How does a small protein grip a surface that is mostly grease? The site here, on a DUF2059 domain-containing protein from Bacteroidota, is lined with phenylalanine, methionine and valine, with a few polar groups among them. Nonpolar side chains can bury such a surface, but only if their shapes fit it.

The target: MKRFFIAALIALPSFAFSQTAQHLKASEQFAEASGVKASFDGVVDAMLGTQISAVPEQYREKFKQVMTAFMGKYFTYEVLKPRILKMYTDEFTEAELNELTKFYSSPTGKKYASKMTSLTEKGMDMGRKVIEEHKPELESMMKEAFKQ

The starting design, a 93-residue minibinder: PPPPNPVAMLPYFALNAVFIILLYAAIVRLARSGDPDYDGDIRALIRIAKKRIDEVEAQVRAQVGNPRVRRGYLAFLDDMRRRAEAVEERMRQ

In silico complex, binder last:
Amino acid sequence: MKRFFIAALIALPSFAFSQTAQHLKASEQFAEASGVKASFDGVVDAMLGTQISAVPEQYREKFKQVMTAFMGKYFTYEVLKPRILKMYTDEFTEAELNELTKFYSSPTGKKYASKMTSLTEKGMDMGRKVIEEHKPELESMMKEAFKQ
Amino acid sequence: PPPPNPVAMLPYFALNAVFIILLYAAIVRLARSGDPDYDGDIRALIRIAKKRIDEVEAQVRAQVGNPRVRRGYLAFLDDMRRRAEAVEERMRQ
């Protein structure tokens, strides 16, 4: 009894580690296929420039040096990758991550991933244009609301 | 259809948090020097910090639905605003 119980306990943790490793590998393959690193790096690059340019000129280089050093040490994709991959394994099963990877690895999936930023920007521009097309009506509605 | 890429939210809020902290650190360093030649720079940095805090607060309220996560970010922003305003108040004395 005790000898069989000890062998079962050893085997159970080993099986769980194998399934956890497979789940994590699926998360890594998904992140690679869907372009998570490029998206992360793109936001970092775009925002660093914008934030530094908001600082008075005499302090910009100090801000750039400190921000670049701190982000490079703690907030690179490579440093955060284990935590980012865990976010996906917490939300998706291995099978679901494999389905997503298959999609993003397909020609259509690659096209969709490459167009996400453009589609988002087009949606923002479309929303602004719709508002501008109806600006006179919106102004009239507010003017009417204030006649009371 | 696949959801928007949520990874962009991580560096957006992280970079803004770092920037706000660094703005405050610069404000405090210049204020502790006691040199009135920095008063204009300190006021400019306070204005930049308060504007960025307001912008990030608007995004947190608009995009963060989880109450625990939202409260964490709003508390951080409120603390940083109070700290910047405390320096501004001391400068009027």
């Amino acid at each position: 009894m005790k000898r069989f119980f000890i062998a079962a306990l050893i085997a159970l943790p080993s099986f769980a580690f194998s399934q956890t490793a497979q789940h994590l590998k699926a998360s890594e393959q998904f992140a690679e296929a869907s372009g998570v690193k490029a998206s992360f790096d793109g936001v970092v690059d775009a925002m660093l420039g914008t934030q530094i340019s908001a600082v008075p000129e005499q302090y910009r280089e100090k801000f750039k040096q400190v921000m670049t050093a701190f982000m490079g040490k703690y907030f690179t994709y490579e440093v955060l990758k284990p935590r980012i991959l865990k976010m996906y394994t917490d939300e998706f099963t291995e099978a679901e991550l494999n389905e997503l990877t298959k999609f993003y690895s397909s020609p259509t999936g690659k096209k969709y991933a490459s167009k996400m930023t453009s589609l988002t920007e087009k949606g923002m521009d479309m929303g602004r244009k719709v508002i501008e097309e109806h600006k006179p009506e919106l102004e009239s509605m507010m003017k009417e609301a204030f006649k009371q | 259809p696949p959801p928007p890429n949520p990874v962009a939210m991580l560096p957006y809020f992280a970079l803004n948090a770092v920037f706000i902290i660094l703005l405050y650190a610069a404000i405090v360093r210049l204020a502790r020097s006691g040199d009135p030649d920095y008063d204009g720079d300190i006021r400019a940095l306070i204005r930049i910090a308060k504007k960025r805090i307001d912008e990030v607060e608007a995004q947190v309220r608009a995009q963060v639905g989880n109450p625990r996560v939202r409260r964490g970010y709003l508390a951080f922003l409120d603390d940083m605003r109070r700290r910047a305003e405390a320096v501004e108040e001391r400068m009027r004395q």

All structures and binding outcomes here are computed estimates, and none has been measured. The binder lays its first helix along the site, with its second helix touching one end. Each candidate mutates the reference, the best binder so far, and replaces it only if predicted to be better.

The first candidate has arginine in place of Ala8, which grazes the target's Val43, and glutamine in place of Leu15, which packs against the target's Val44, Met47 and Met71. So changed, the binder is predicted to bind less readily. Arg8 reaches the target's Val36 and Ser39, among others, and both new side chains form hydrogen bonds. Those may not repay the cost of burying a polar amide among methionines, though either mutation could be responsible.

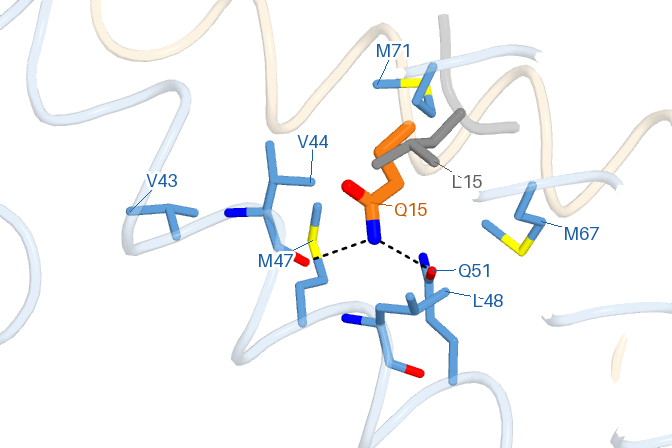
Glutamine in place of Leu15 near the target's Val44, Met47 and Met71, with the old side chain gray, the new one orange and target residues blue. In every panel, a dashed line is a polar contact in that particular model; only those that persist from model to model count as bonds in the text.

Next come phenylalanine in place of Tyr12, which rests on the target's Met47, and asparagine in place of Leu23, which rests on the target's Phe63. This is likely a poorer binder than the reference. Both contacts persist, but asparagine is plausibly a worse partner than leucine for an aromatic ring.

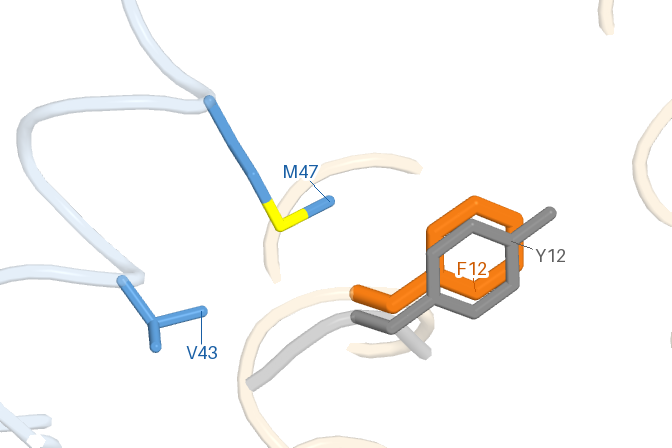
Phenylalanine in place of Tyr12, with the target's Val43 and Met47.

Now take isoleucine in place of Leu15, in its methionine-rich pocket, and tryptophan in place of Leu45, which touches the target's Pro56. Modeling suggests a large loss of affinity. Ile15 keeps similar neighbors, and Trp45 spreads over the target's Val55, Pro56, Tyr59 and Phe63, but the binder's Asp41 loses its hydrogen bonds to the target's Gln58 and Tyr59. The big ring may pry that end loose, or isoleucine's early branch may fit badly.

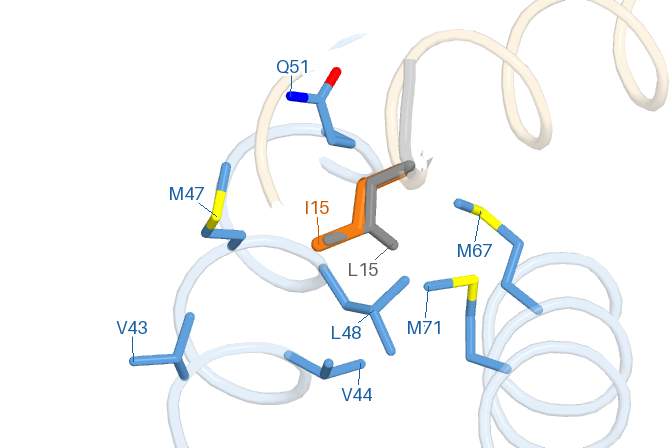
Isoleucine in place of Leu15, with the target's Val44, Met47, Gln51 and Met71.

Another candidate puts leucine in place of Val18, which contacts the target's Phe70, and aspartate in place of Gly40, which has no steady target contact. The predicted change in binding is an increase, and both mutations enter the reference. Leu18 reaches the target's Met71 as well as Phe70, while Asp40 stays out of contact. The longer reach is a reasonable explanation, but the pair is not tested separately.

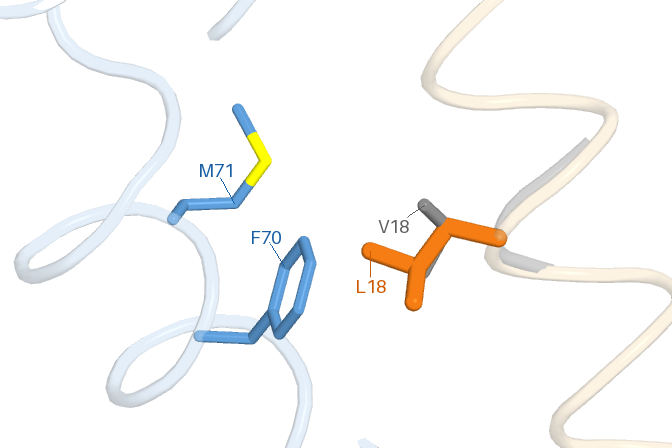
Leucine in place of Val18, with the target's Phe70 and Met71.

With proline in place of Leu15 and histidine in place of Leu18, two side chains lying against the target's Met71 change together. Predicted affinity comes out far behind the reference, and no reliable bound arrangement emerges. Proline in mid-helix breaks backbone hydrogen bonding and histidine brings polarity to an oily patch, so either could do the damage.

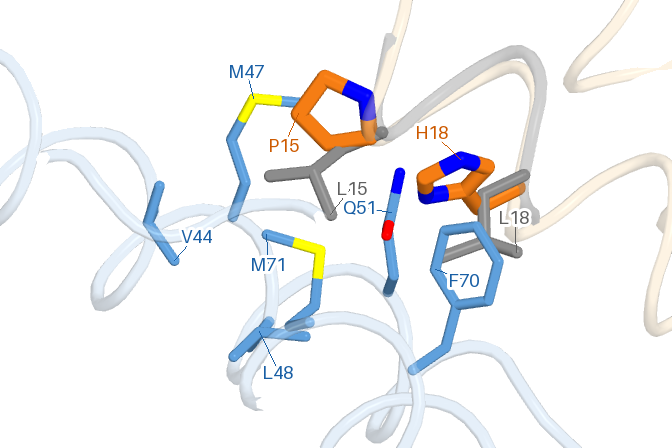
Proline in place of Leu15 and histidine in place of Leu18, overlaid on the earlier pose near the target's Val44, Met47, Phe70 and Met71.

Glycine in place of Ala14 removes a methyl group that presses on the target's Phe75. The computed verdict is that binding strengthens, so Gly14 is carried forward. It only brushes Phe75, but the binder's Leu15 now packs against that ring. Glycine usually costs a helix some stability, yet here the extra room seems to let a neighbor settle closer.

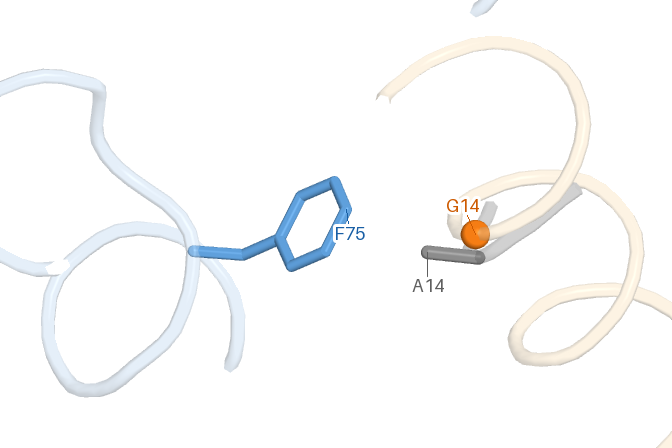
Glycine in place of Ala14, with the target's Phe75.

The next pair is alanine in place of Pro11, which sits on the target's Phe40 and Val43, and methionine in place of Leu15, whose pocket now includes the target's Phe75. The binder is expected to bind more readily, and both mutations are kept. Ala11 holds the same contacts, while Met15 adds the target's Leu48. Flexible, unbranched methionine may thread deeper into the pocket, and alanine may make the helix more regular. The credit cannot be divided.

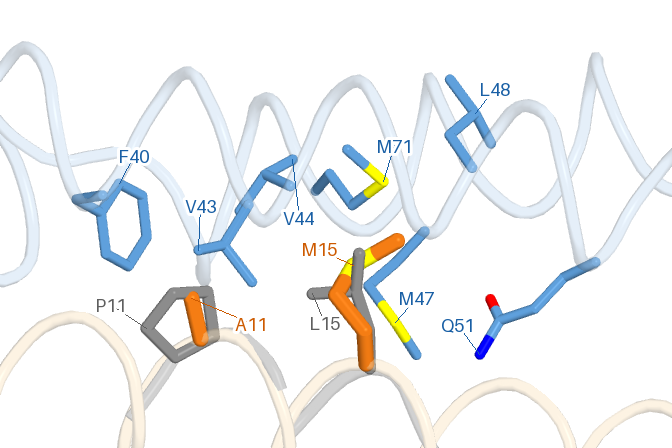
Methionine in place of Leu15 and alanine in place of Pro11, with the target's Phe40, Val43, Met47, Leu48 and Met71.

Phenylalanine in place of Tyr12, over the target's Met47, returns alongside valine in place of Ile48, which touches the target's Pro56. The result is likely on par with the reference. Phe12 keeps its contact, and Val48 shifts to the target's Ala54. The tyrosine hydroxyl looks dispensable, which points toward Asn23 as the earlier liability.

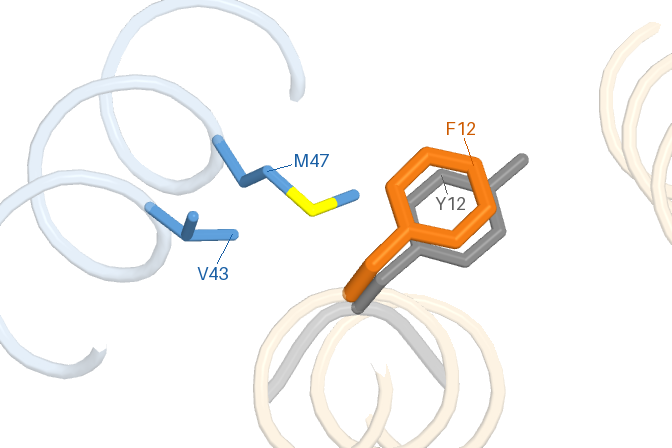
Phenylalanine in place of Tyr12, beside the target's Val43 and Met47.

Then come proline in place of Leu10, which packs on the target's Phe40 and Ile84, and alanine in place of Leu45, against the target's Pro56. In the model, affinity falls sharply. Pro10 merely skims the target's Phe75, Ala45 has no lasting partner, and the binder's Leu18, Phe19 and Leu30 each lose some packing. Removing support at both ends probably loosens the middle too.

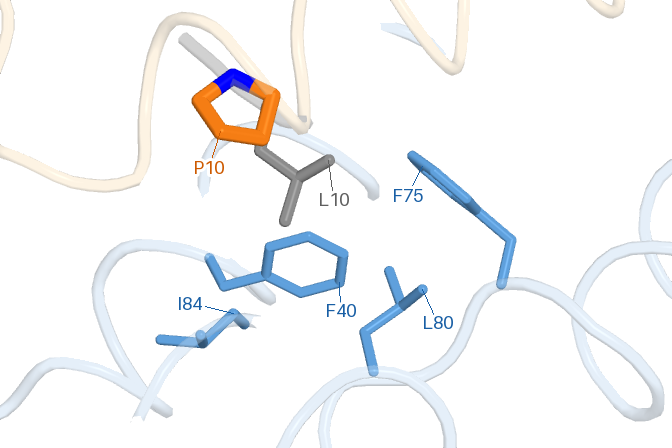
Proline in place of Leu10, with the target's Phe40, Phe75, Leu80 and Ile84.

Threonine in place of Ile21 alters a position with no steady target contact. The predicted change in binding is essentially none. Thr21 also stays clear of the target, presumably why its polarity is tolerated.

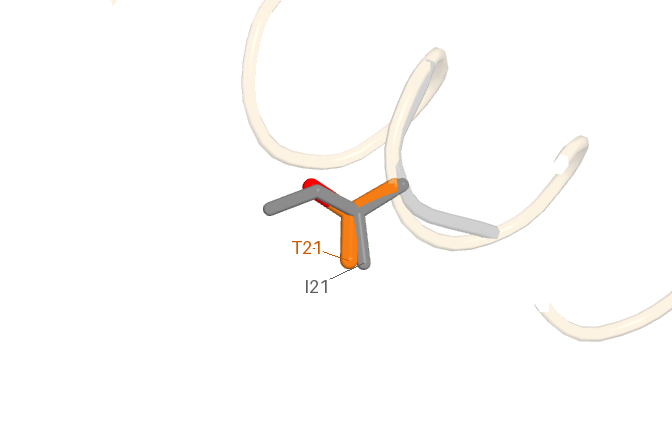
Threonine in place of Ile21, with no target residue close enough to draw.

Consider tryptophan in place of Met15, nestled among the target's Val44, Met47, Leu48, Met71 and Phe75, with serine in place of Arg52, which grazes the target's Thr50. Computed affinity comes out well behind. Trp15 adds the target's Met67 and hydrogen-bonds to its Gln51, but the binder's Leu18 loses the target's Met71, and Ser52 makes no steady contact. The rigid ring may crowd the pocket, though losing the arginine could also matter.

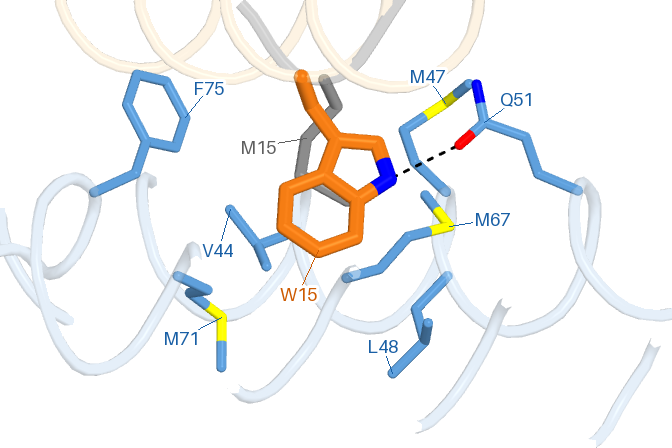
Tryptophan in place of Met15, with the target's Met47, Leu48, Gln51, Met67 and Met71.

Glutamate in place of Gln59 adds a charge on the binder's second helix, where the glutamine has no regular target partner. The expectation is that binding stays about the same. Glu59 finds no partner either, so the charge probably lies too far away to matter.

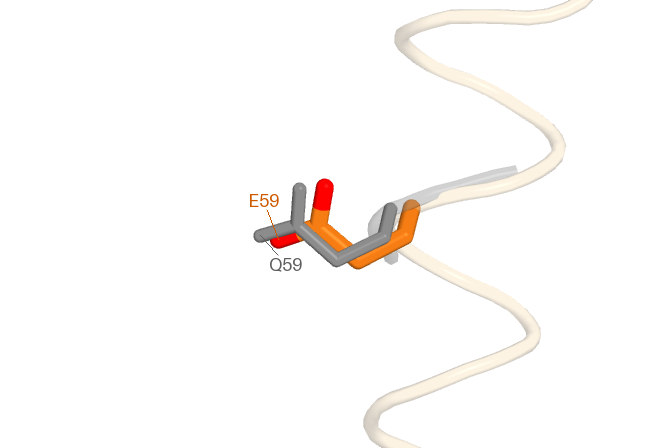
Glutamate in place of Gln59, with no target residue near enough to show.

Tryptophan in place of Ala26 enlarges a side chain touching the target's Phe63. The binder is predicted to bind much as before. Trp26 extends to the target's Tyr59 and Lys62, so there appears to be room, but the contacts do not explain why this brings no gain.

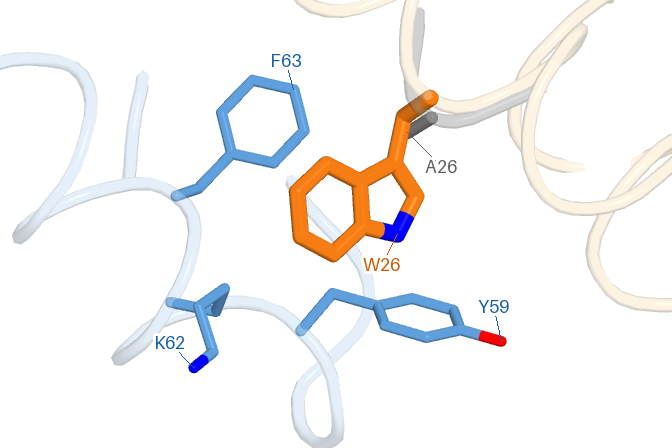
Tryptophan in place of Ala26, with the target's Tyr59, Lys62 and Phe63.

Threonine in place of Pro6 changes the start of the first helix, which leans on the target's Tyr88. This binder is likely level with the reference. Thr6 touches the target's Met87 instead, apparently an even trade.

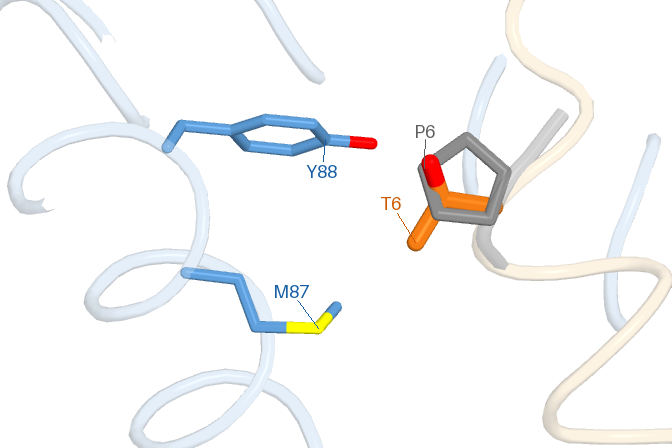
Threonine in place of Pro6, with the target's Met87 and Tyr88.

Another pairing has leucine in place of Tyr12, on the target's Met47, and phenylalanine in place of Asn16, which hydrogen-bonds to the target's Gln51. Modeling indicates a steep drop in affinity. Leu12 still touches Met47 and Phe16 packs against Gln51, but the Asn16 hydrogen bond is gone, as is the backbone-mediated one between the binder's Met15 and Gln51. Covering an amide while removing its partners is a likely cost, and the lost ring at position 12 may add to it.

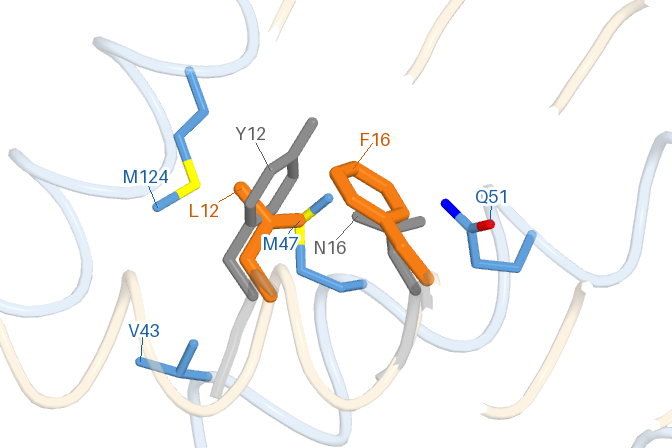
Leucine in place of Tyr12 and phenylalanine in place of Asn16, with the target's Val43, Met47 and Gln51.

Glycine in place of Ala11 strips the methyl that meets the target's Phe40 and Val43. The computed effect on binding is negligible. Gly11 touches them only lightly, while the binder's Leu10 picks up the target's Phe75, perhaps in compensation.

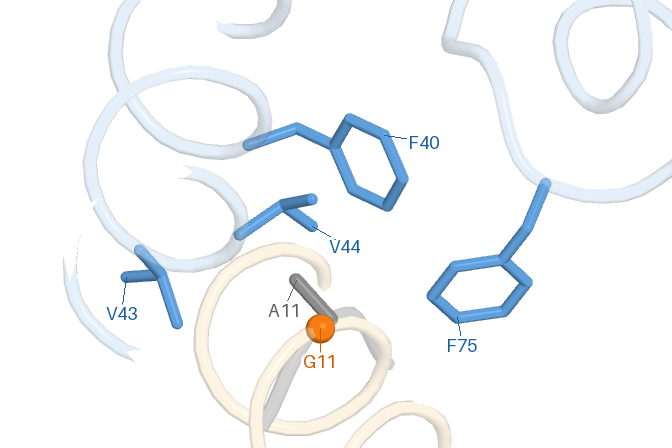
Glycine in place of Ala11, with the target's Phe40, Val43, Val44 and Phe75.

Next are leucine in place of Phe19, which contacts the target's Gln51, Val55, Phe63 and Met67, and glutamine in place of Leu22, which contacts the target's Phe63, Val66 and Met67. Predicted affinity trails the reference by a wide margin, and the model cannot place the binder with confidence. Shrinking one side chain and making the other polar plausibly undoes their shared hydrophobic cluster.

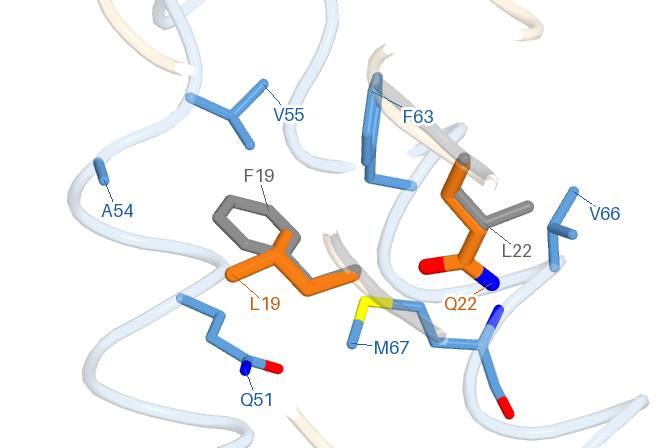
Leucine in place of Phe19 and glutamine in place of Leu22, overlaid on the earlier pose near the target's Val55, Phe63, Val66 and Met67.

Tyrosine in place of Asn16 and lysine in place of Phe19 change the hydrogen-bond partner of the target's Gln51 and the ring packed beside it. The prediction is that binding weakens greatly, again with no trustworthy pose. A charge in the oily pocket and a bulky ring next to Gln51 are both credible causes.

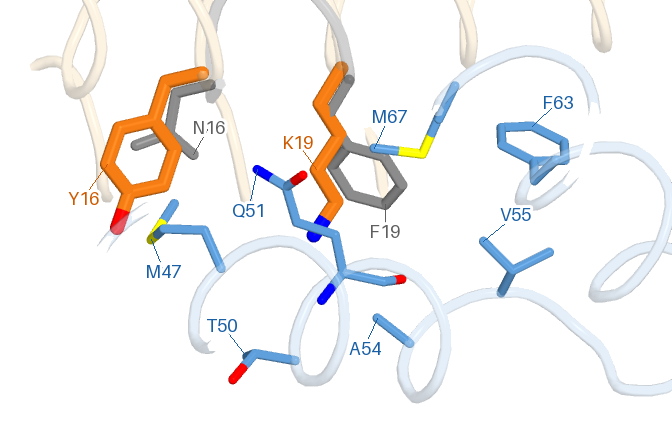
Tyrosine in place of Asn16 and lysine in place of Phe19, overlaid on the earlier pose near the target's Gln51, Val55, Phe63 and Met67.

The best design overall carries Ala11, Gly14, Met15, Leu18 and Asp40. It has a confidently modeled interface and is predicted to bind far better than the start.

Its sequence: PPPPNPVAMLAYFGMNALFIILLYAAIVRLARSGDPDYDDDIRALIRIAKKRIDEVEAQVRAQVGNPRVRRGYLAFLDDMRRRAEAVEERMRQ

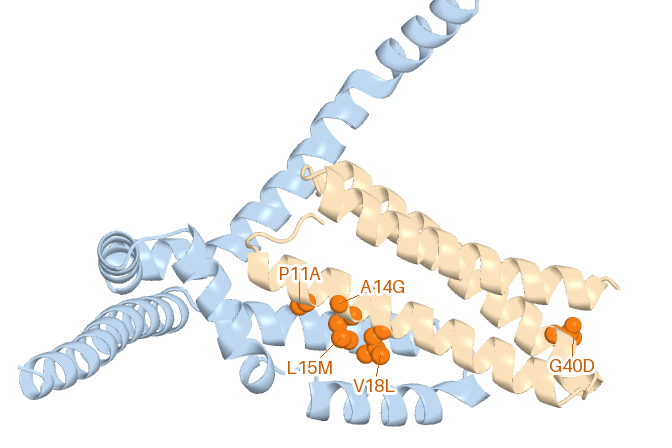
The final complex, with the target pale blue, the binder pale orange and side chains that differ from the start as orange spheres.

For this target, the predictions favor a helix with a well-fitted nonpolar face. Flexible Met15 fills the pocket between the target's Val44, Met47, Leu48, Met71 and Phe75, with Gly14 leaving room beside it and Leu18 covering the target's Phe70 and Met71. The binder's Phe19, Leu22 and Leu23 gather around the target's Phe63, while Leu10 and Leu45 support the ends. Position 11 can be small, and position 12 accepts tyrosine or phenylalanine. The favored polar partners are Asn16 for the target's Gln51 and Asp41 for its Gln58 and Tyr59. Binder positions 6, 21, 26 and 59 tolerate the changes tried.

The predictions disfavor polar or charged side chains on the buried face, proline at binder positions 10 or 15, and large rings at 15, 16 or 45. Each of those warnings comes from paired mutations, so the blame on any single residue remains an inference.